The starting design is a 71-residue minibinder that rests its third strand and second helix against its target, a DUF192 domain-containing protein from Alphaproteobacteria. All structures and binding outcomes here are computed predictions, not laboratory measurements.

Target: MTDFRGLILGSTRRRSFAWGLAALLGLLPVSYEAHMTPQSAFAGEALSRLTLLSQDGGKDVRHLFQVEIADTDKERLRGLMYRKTLPDDGGMLFDYGEDREVAMWMRNTLIPLDMLFIDKAGVVRHIHENAIPHDETPIASGVPVRAVLELKGGTVAKLGLREGDRVIGALFGDK

Starting design: MEEIEKKVLEILEKNFPPEKEFEFEVEPDEDDPEGGVIIYVLNPKNNFDMIPASYDLEDAEKLVKAWAKLV

The two are predicted to dock like this:
């Protein structure tokens, strides 16, 4: 999550303190005020490493990504809304904690996205390429998945990613 | 606020099949300055989650109908 994206120093992404701006008007619950760190809304700055494996002639090709994690209901609902750019090796991983059927949409989403629907073993079960900005038609996983990885539109085609490919990361039990 | 939540719950119950035992929750979106709601559609038996957001009753009805087609 940057700036949009974050070409400013990372510390200026004090959007948690933009929470503070709203909180100054709203005087939200004391527990949030007392114990909420500014960084709870900065979860998008904490990047996690993933390795995407594509196939070239039966050989795995490794692609290193640094992605934001959305693992609460509100983070997943916000997703990549309002983002004007994504890095070629960036994205957002939506973590649902366990395999379940989910749906995604492009409400308030300004750029095309590729969506990889990934089960708990890290296997890509479904791919939706070039989801249309602002399109509120739901895009279903079709099968239970643990996570959805949203990437810059066109990345799947560029890297040759296919259903059945593996995603390697701590979330999927990899070391 | 309570009135909109009740009406959204009625729309959910009307559009989702009762035999599939969906669980619904509707709460205010505290981060929305216009006072929208967050809608949760949960089906623990079928491992289905769906979390649309809505700004008013007309928007909520459109979203609920679109998302109910997925089930």
């Amino acid at each position: 999550m940057t700036d949009f994206r974050g070409l400013i120093l990372g510390s200026t992404r004090r959007r948690s303190f933009a929470w503070g701006l709203a909180a100054l008007l709203g005087l939200l619950p004391v527990s949030y005020e007392a114990h909420m760190t500014p960084q709870s809304a900065f979860a998008g700055e904490a990047l996690s490493r993933l390795t995407l494996l594509s196939q070239d002639g039966g050989k795995d090709v490794r692609h290193l990504f640094q992605v934001e994690i959305a693992d609460t209901d509100k983070e997943r609902l916000r997703g990549l809304m309002y983002r004007k750019t994504l890095p070629d090796d960036g994205g957002m991983l939506f973590d649902y904690g366990e395999d379940r059927e989910v749906a995604m949409w492009m409400r308030n989403t300004l750029i095309p996205l590729d969506m990889l629907f990934i089960d708990k073993a890290g296997v890509v079960r479904h791919i939706h390429e070039n989801a249309i900005p602002h399109d509120e038609t739901p895009i279903a996983s079709g099968v239970p998945v643990r996570a959805v990885l949203e990437l810059k539109g066109g990345t799947v085609a560029k890297l040759g990613l296919r259903e059945g490919d593996r995603v390697i990361g701590a979330l999927f039990g990899d070391k | 606020m309570e009135e909109i939540e009740k009406k959204v719950l009625e729309i959910l119950e009307k559009n989702f099949p009762p035999e599939k035992e969906f669980e619904f929750e509707v709460e205010p979106d505290e981060d929305d300055p216009e006072g929208g709601v967050i809608i949760y559609v949960l089906n623990p038996k079928n491992n289905f989650d769906m979390i649309p957001a809505s700004y008013d009753l007309e928007d909520a009805e459109k979203l609920v109908k679109a998302w109910a087609k997925l089930v």

The binder's third strand makes backbone hydrogen bonds with the target's Glu101 and Arg107. Its second helix lays Leu63, Trp67 and Leu70 over target loop residues including Trp105 and Pro138, while its second strand meets the target helix bearing Asp73, Lys74 and Leu77. Each mutant is built on and compared with the current lead, initially this design.

Is I51E+P52F predicted to be harmful or helpful to the complex?

Result: Helpful. In the third strand, Ile51 lies against the target's Asp73, whereas Glu51 forms a salt bridge with target Arg76 and touches Leu77, despite the like charge of Asp73 nearby. Phe52 rests on the target's Trp105, which proline only grazes. The binder also shifts, and its Tyr40 gains a hydrogen bond to Asp73. Neither substitution can be credited alone, and both carry forward.

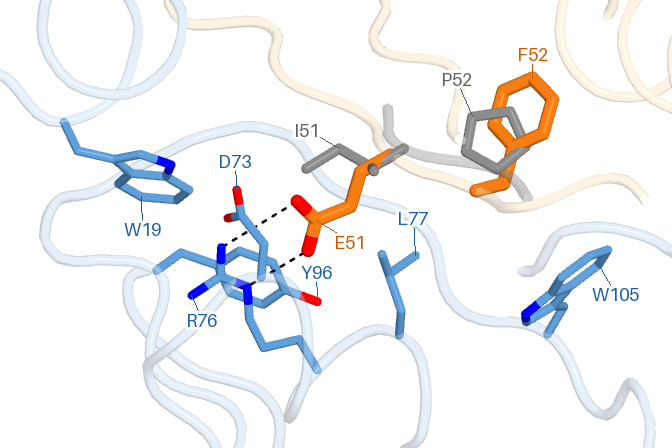
I51E+P52F near target Asp73, Arg76, Leu77 and Trp105, with the old binder overlaid on the new pose, old side chains gray, new ones orange and target residues blue. Dashes in these pictures mark polar contacts in a single prediction; the text goes by what most predictions agree on, which may be fewer bonds.

Does Y55E reduce predicted affinity for the target?

Result: Yes, it seems to decrease. The binder's loop residue Tyr55 lies along the target's Arg107 and hydrogen bonds to Asn108. Glu55 hardly reaches the arginine and loses the hydrogen bond, suggesting that an opposite charge cannot replace the ring's reach and flat surface.

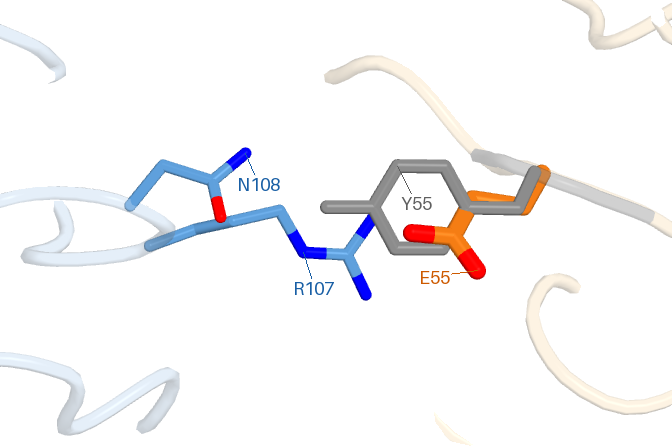
Y55E beside target Arg107 and Asn108.

Is the E25Y+Y55Q mutant expected to bind worse than the current lead?

Result: Yes, far worse. In the lead, first-strand Glu25 touches the target's Gly10 and Arg14, and Tyr55 engages target Arg107 and Asn108. The mutant cannot be placed reliably, so its contacts are unknown. Losing Tyr55 again plausibly contributes.

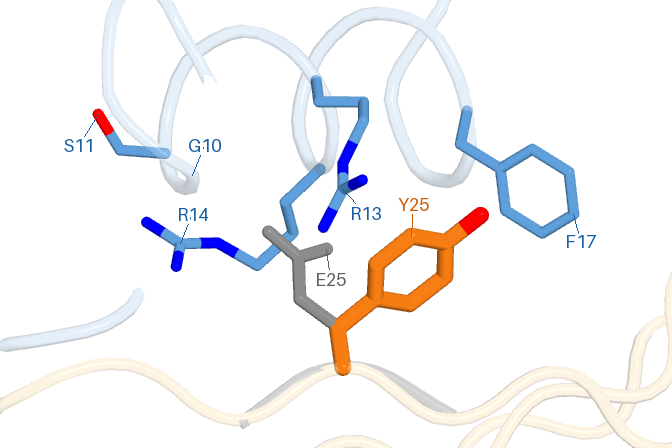
E25Y near target Gly10, Arg13 and Arg14, with the mutant overlaid on the earlier pose.

What does F52I do to computed affinity?

Result: It reduces it. Ile52 still touches the target's Trp105, but the binder moves and its Tyr40 loses the hydrogen bond to target Asp73. A flat aromatic ring may fit the tryptophan better than a branched side chain does.

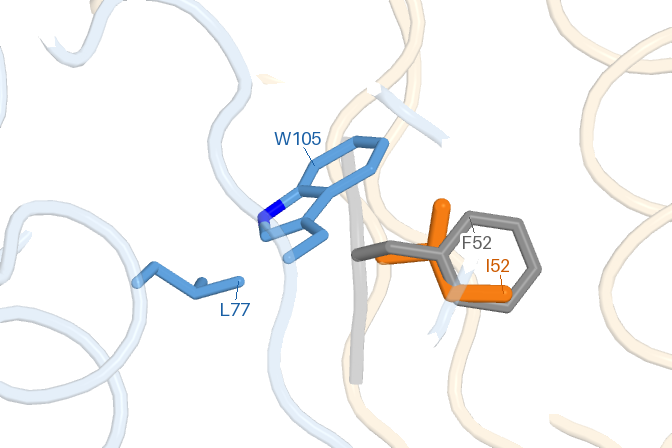
F52I beside target Leu77 and Trp105, with the old binder overlaid on the new pose.

Is D59E+W67F predicted to strengthen or weaken binding?

Result: It is predicted to weaken it greatly. In the lead's second helix, Asp59 forms a salt bridge with the target's Arg107, and Trp67 covers target Ala103, Trp105 and Pro138. Both substitutions look conservative, yet no dependable model of the complex emerges. The longer acid, the smaller ring or both could be responsible.

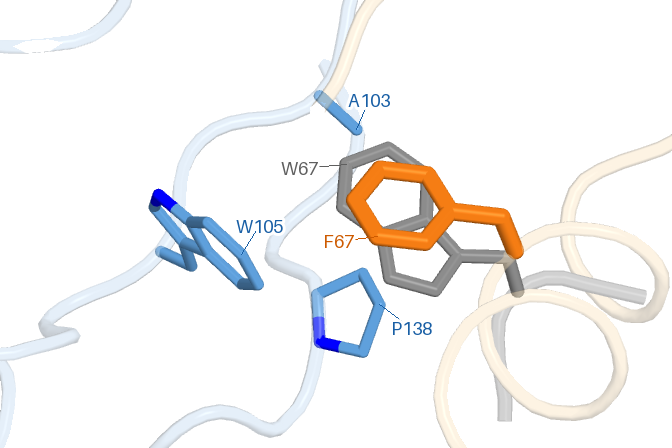
W67F near target Ala103, Trp105 and Pro138.

What happens to modelled binding when the binder carries N47S+F52M?

Result: It probably deteriorates. In the third strand, Ser47 keeps asparagine's backbone hydrogen bond to the target's Glu101 and adds contact with Arg100. Met52 gives up the target's Trp105 and only brushes Leu77. This fits a preference for a ring at position 52, although the serine's effect is not isolated.

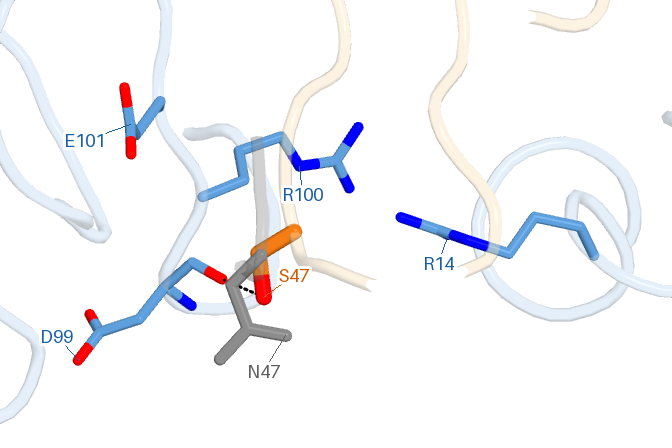
N47S near target Asp99, Arg100 and Glu101.

Is F48L predicted to be harmful or helpful to the complex?

Result: Helpful. At this third-strand position, phenylalanine and leucine both lie against the target's Glu101, so the contacts do not explain the gain. F48L joins I51E+P52F in the current lead.

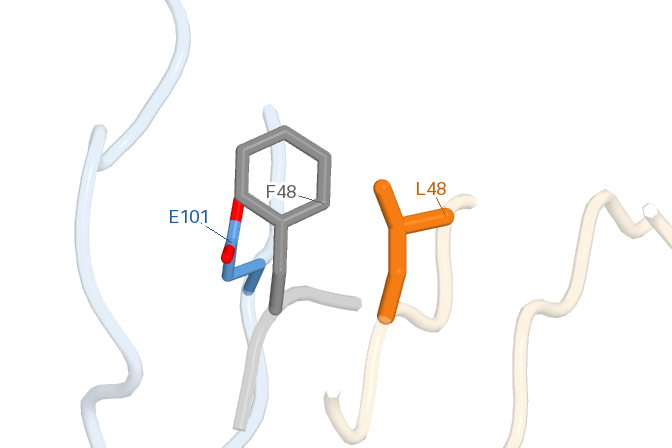
F48L beside target Glu101.

Does D49E+W67F reduce predicted affinity for the target?

Result: Yes, it seems to fall sharply. Third-strand Asp49 forms salt bridges with the target's Arg13 and Arg100 and a backbone hydrogen bond with Glu101. Glu49 loses these and merely skims Glu101. Phe67 keeps the target's Ala103 and Pro138 but no longer reaches Trp105. Strand and helix both lose contacts, and either loss could matter.

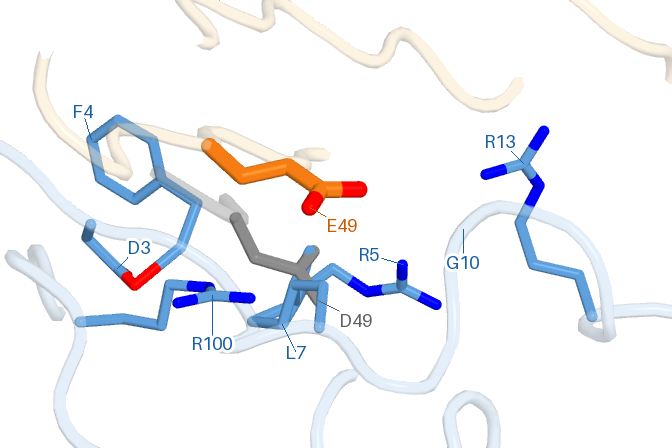
D49E near target Leu7, Arg13 and Arg100.

Is the F24M mutant expected to bind worse than the current lead?

Result: Yes, worse. Neither side chain at this first-strand position makes lasting contact with the target, so direct contacts offer no explanation. The binder does shift, which may mean that Phe24 helps support its fold.

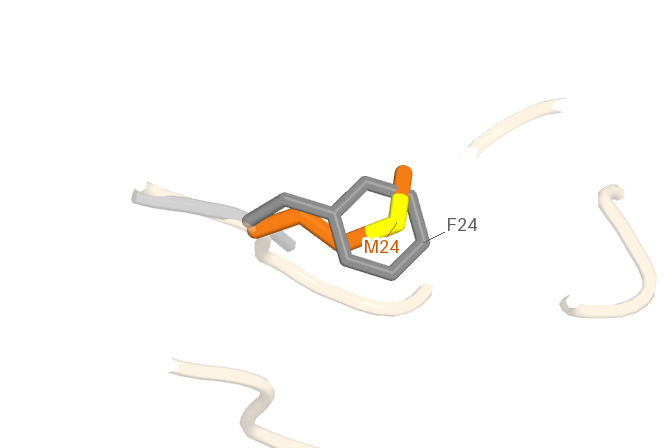
F24M, with the old binder overlaid on the new pose and no target residue close enough to draw.

What does D49F do to computed affinity?

Result: It raises it greatly. Phe49 gives up the salt bridges to the target's Arg13 and Arg100, but lies against Tyr96 and Arg100 and keeps the backbone bond to Glu101. As the binder resettles, its Glu51 gains packing against target Arg76. Covering a tyrosine and an arginine with a ring appears to be worth more here than charge pairing, which must compete with water. D49F carries forward.

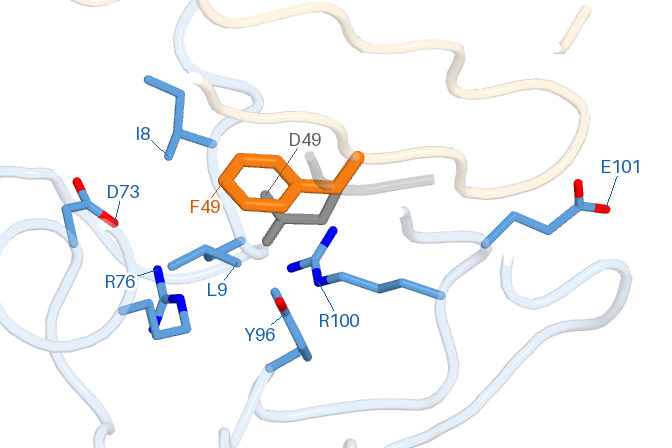
D49F near target Arg76, Tyr96, Arg100 and Glu101.

Is K62L predicted to strengthen or weaken binding?

Result: It is predicted to weaken it greatly. Lys62, in the binder's second helix, forms a salt bridge with the target's Glu136 while sitting near Arg107. Leu62 makes no stable target contact. The lysine may matter doubly, pairing with Glu136 and offsetting that residue's repulsion of the binder's Asp59.

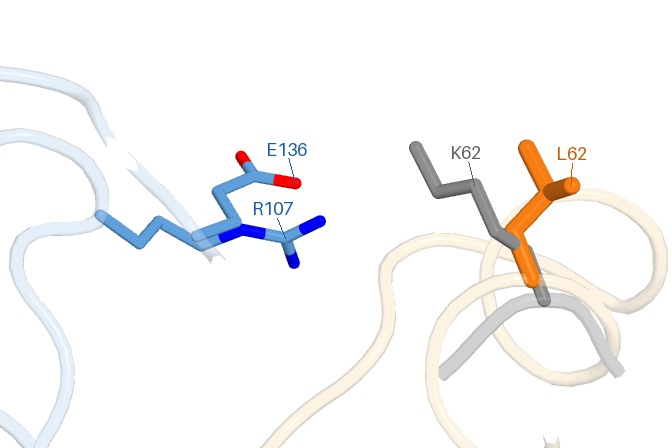
K62L near target Arg107 and Glu136.

What happens to modelled binding when the binder carries E51S+D59E?

Result: It probably deteriorates severely. Ser51 loses glutamate's salt bridge with the target's Arg76 and scarcely meets Leu77, while Glu59 retains aspartate's bridge to target Arg107. The binder shifts, its Tyr40 losing the hydrogen bond to target Asp73 and its Phe49 leaving target Arg100. The contacts point toward position 51, but D59E also appears in an earlier poor mutant and cannot be cleared.

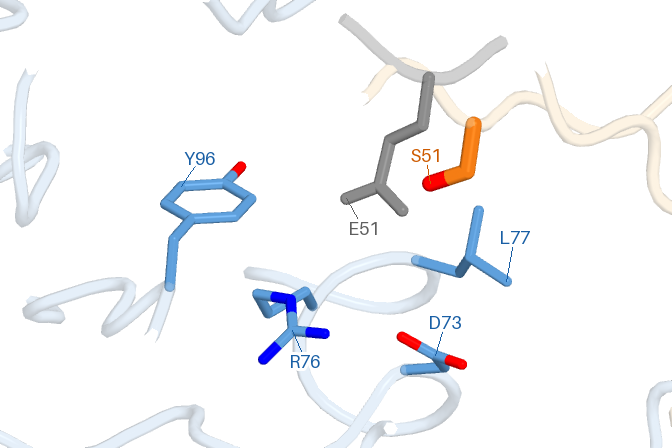
E51S near target Asp73, Arg76 and Leu77.

Is F24Y+A53M predicted to be harmful or helpful to the complex?

Result: Neither; it is roughly neutral. Tyr24, like phenylalanine, has no persistent target contact. Third-strand Met53 keeps alanine's backbone hydrogen bond to the target's Arg107 and adds packing against Met81, Trp105 and Arg107. Either the added contact is worth little or the two substitutions offset each other. Neither is kept.

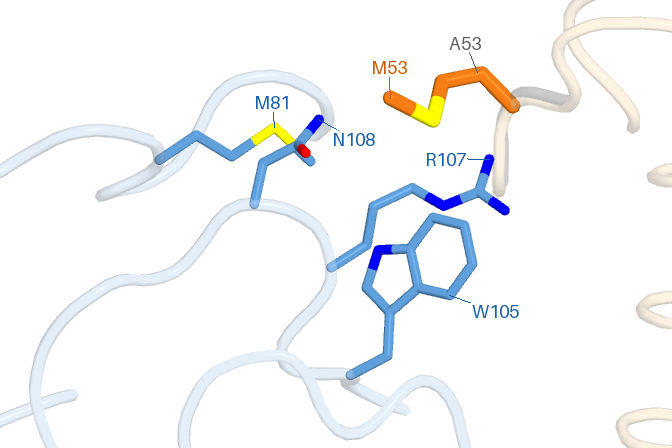
A53M near target Met81, Trp105 and Arg107.

Does L48N reduce predicted affinity for the target?

Result: Yes, it seems to decrease. Asn48 touches the target's Glu101 as leucine does, but the binder moves and its Asn47 loses the backbone bond to that residue. Asparagine is generally a poorer strand former than leucine, which may loosen the pairing.

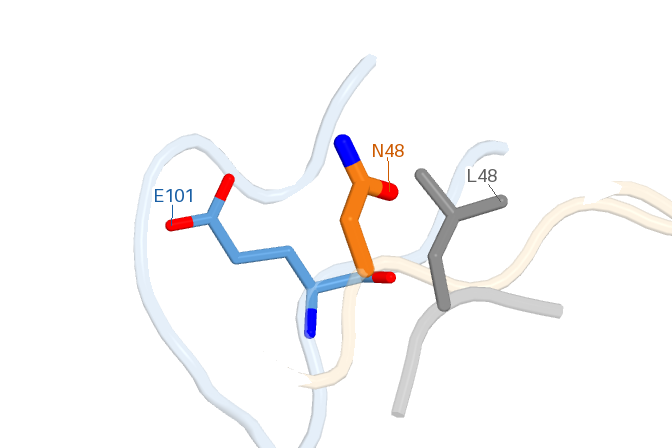
L48N beside target Glu101.

Is the N47M mutant expected to bind worse than the current lead?

Result: No, it is about equivalent. Met47 trades a hydrogen bond to the backbone of the target's Asp99 for contact with Pro144, and the binder's Leu48 slips off target Glu101. The backbone bond from position 47 to Glu101 survives, as it does with serine, and may matter more than the side chain. The lead keeps Asn47.

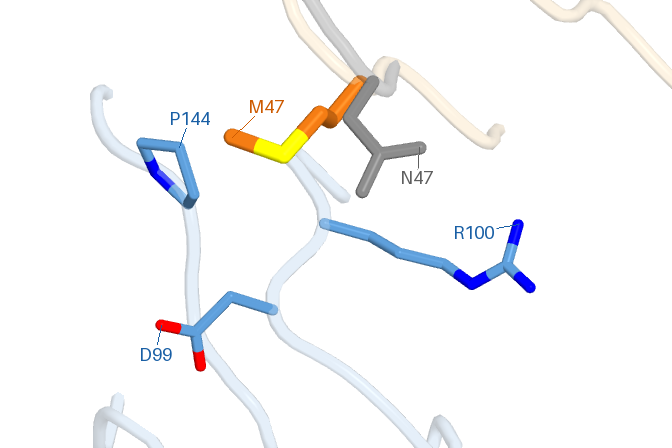
N47M near target Asp99, Arg100 and Pro144, with the old binder overlaid on the new pose.

What does L48K do to computed affinity?

Result: It reduces it. Lys48 keeps leucine's contact with the target's Glu101 and even adds a salt bridge to it, so the contacts do not account for the decline. The binder shifts, and the new charge pair may not repay the cost of that adjustment.

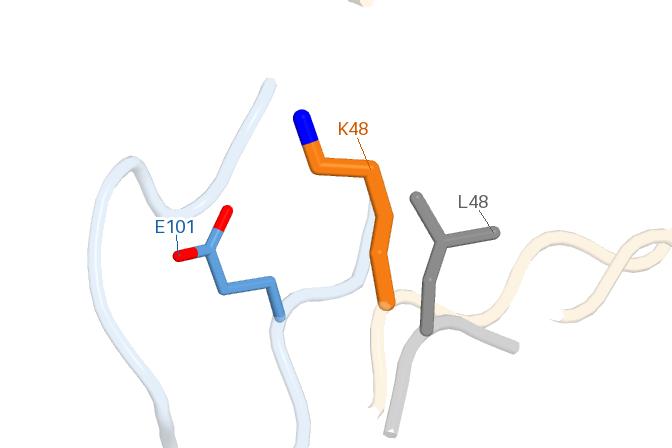
L48K beside target Glu101.

The best design of the series carries F48L+D49F+I51E+P52F. It is predicted to bind far better than the starting design, and its interface is modelled with confidence.

Final design: MEEIEKKVLEILEKNFPPEKEFEFEVEPDEDDPEGGVIIYVLNPKNNLFMEFASYDLEDAEKLVKAWAKLV

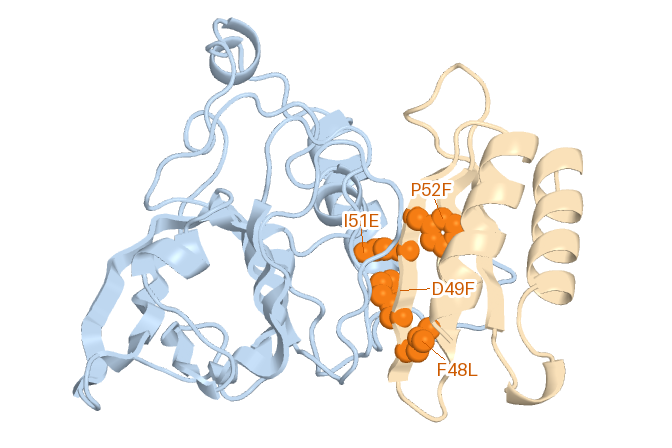
The whole final complex, with the target pale blue, the binder pale orange and the side chains that differ from the start as orange spheres.

The predictions favor a binder whose third strand pairs with the backbone of the target's Glu101 through positions 47 and 49. Along that strand they favor leucine at 48, phenylalanine at 49 against target Tyr96 and Arg100, and phenylalanine at 52 against target Trp105. Glutamate at 51 appears to suit target Arg76, although that position is never changed alone. Methionine seems tolerated at 47 and 53, without evident benefit.

Beyond the strand, they favor keeping Tyr55 against the target's Arg107 and Asn108, and Lys62 paired with target Glu136. The binder's Asp59 and Trp67 are also best retained, the first bridging to target Arg107 and the second covering Ala103, Trp105 and Pro138, though that evidence comes only from double mutants.

The changes to avoid are removing the rings at binder positions 52 and 55, removing the positive charge at 62, placing asparagine or lysine at 48, and putting methionine at 24, even though it lies off the interface. A salt bridge is no guarantee of better predicted binding: this target appears to reward one from position 62, but prefers nonpolar side chains at 48 and 49.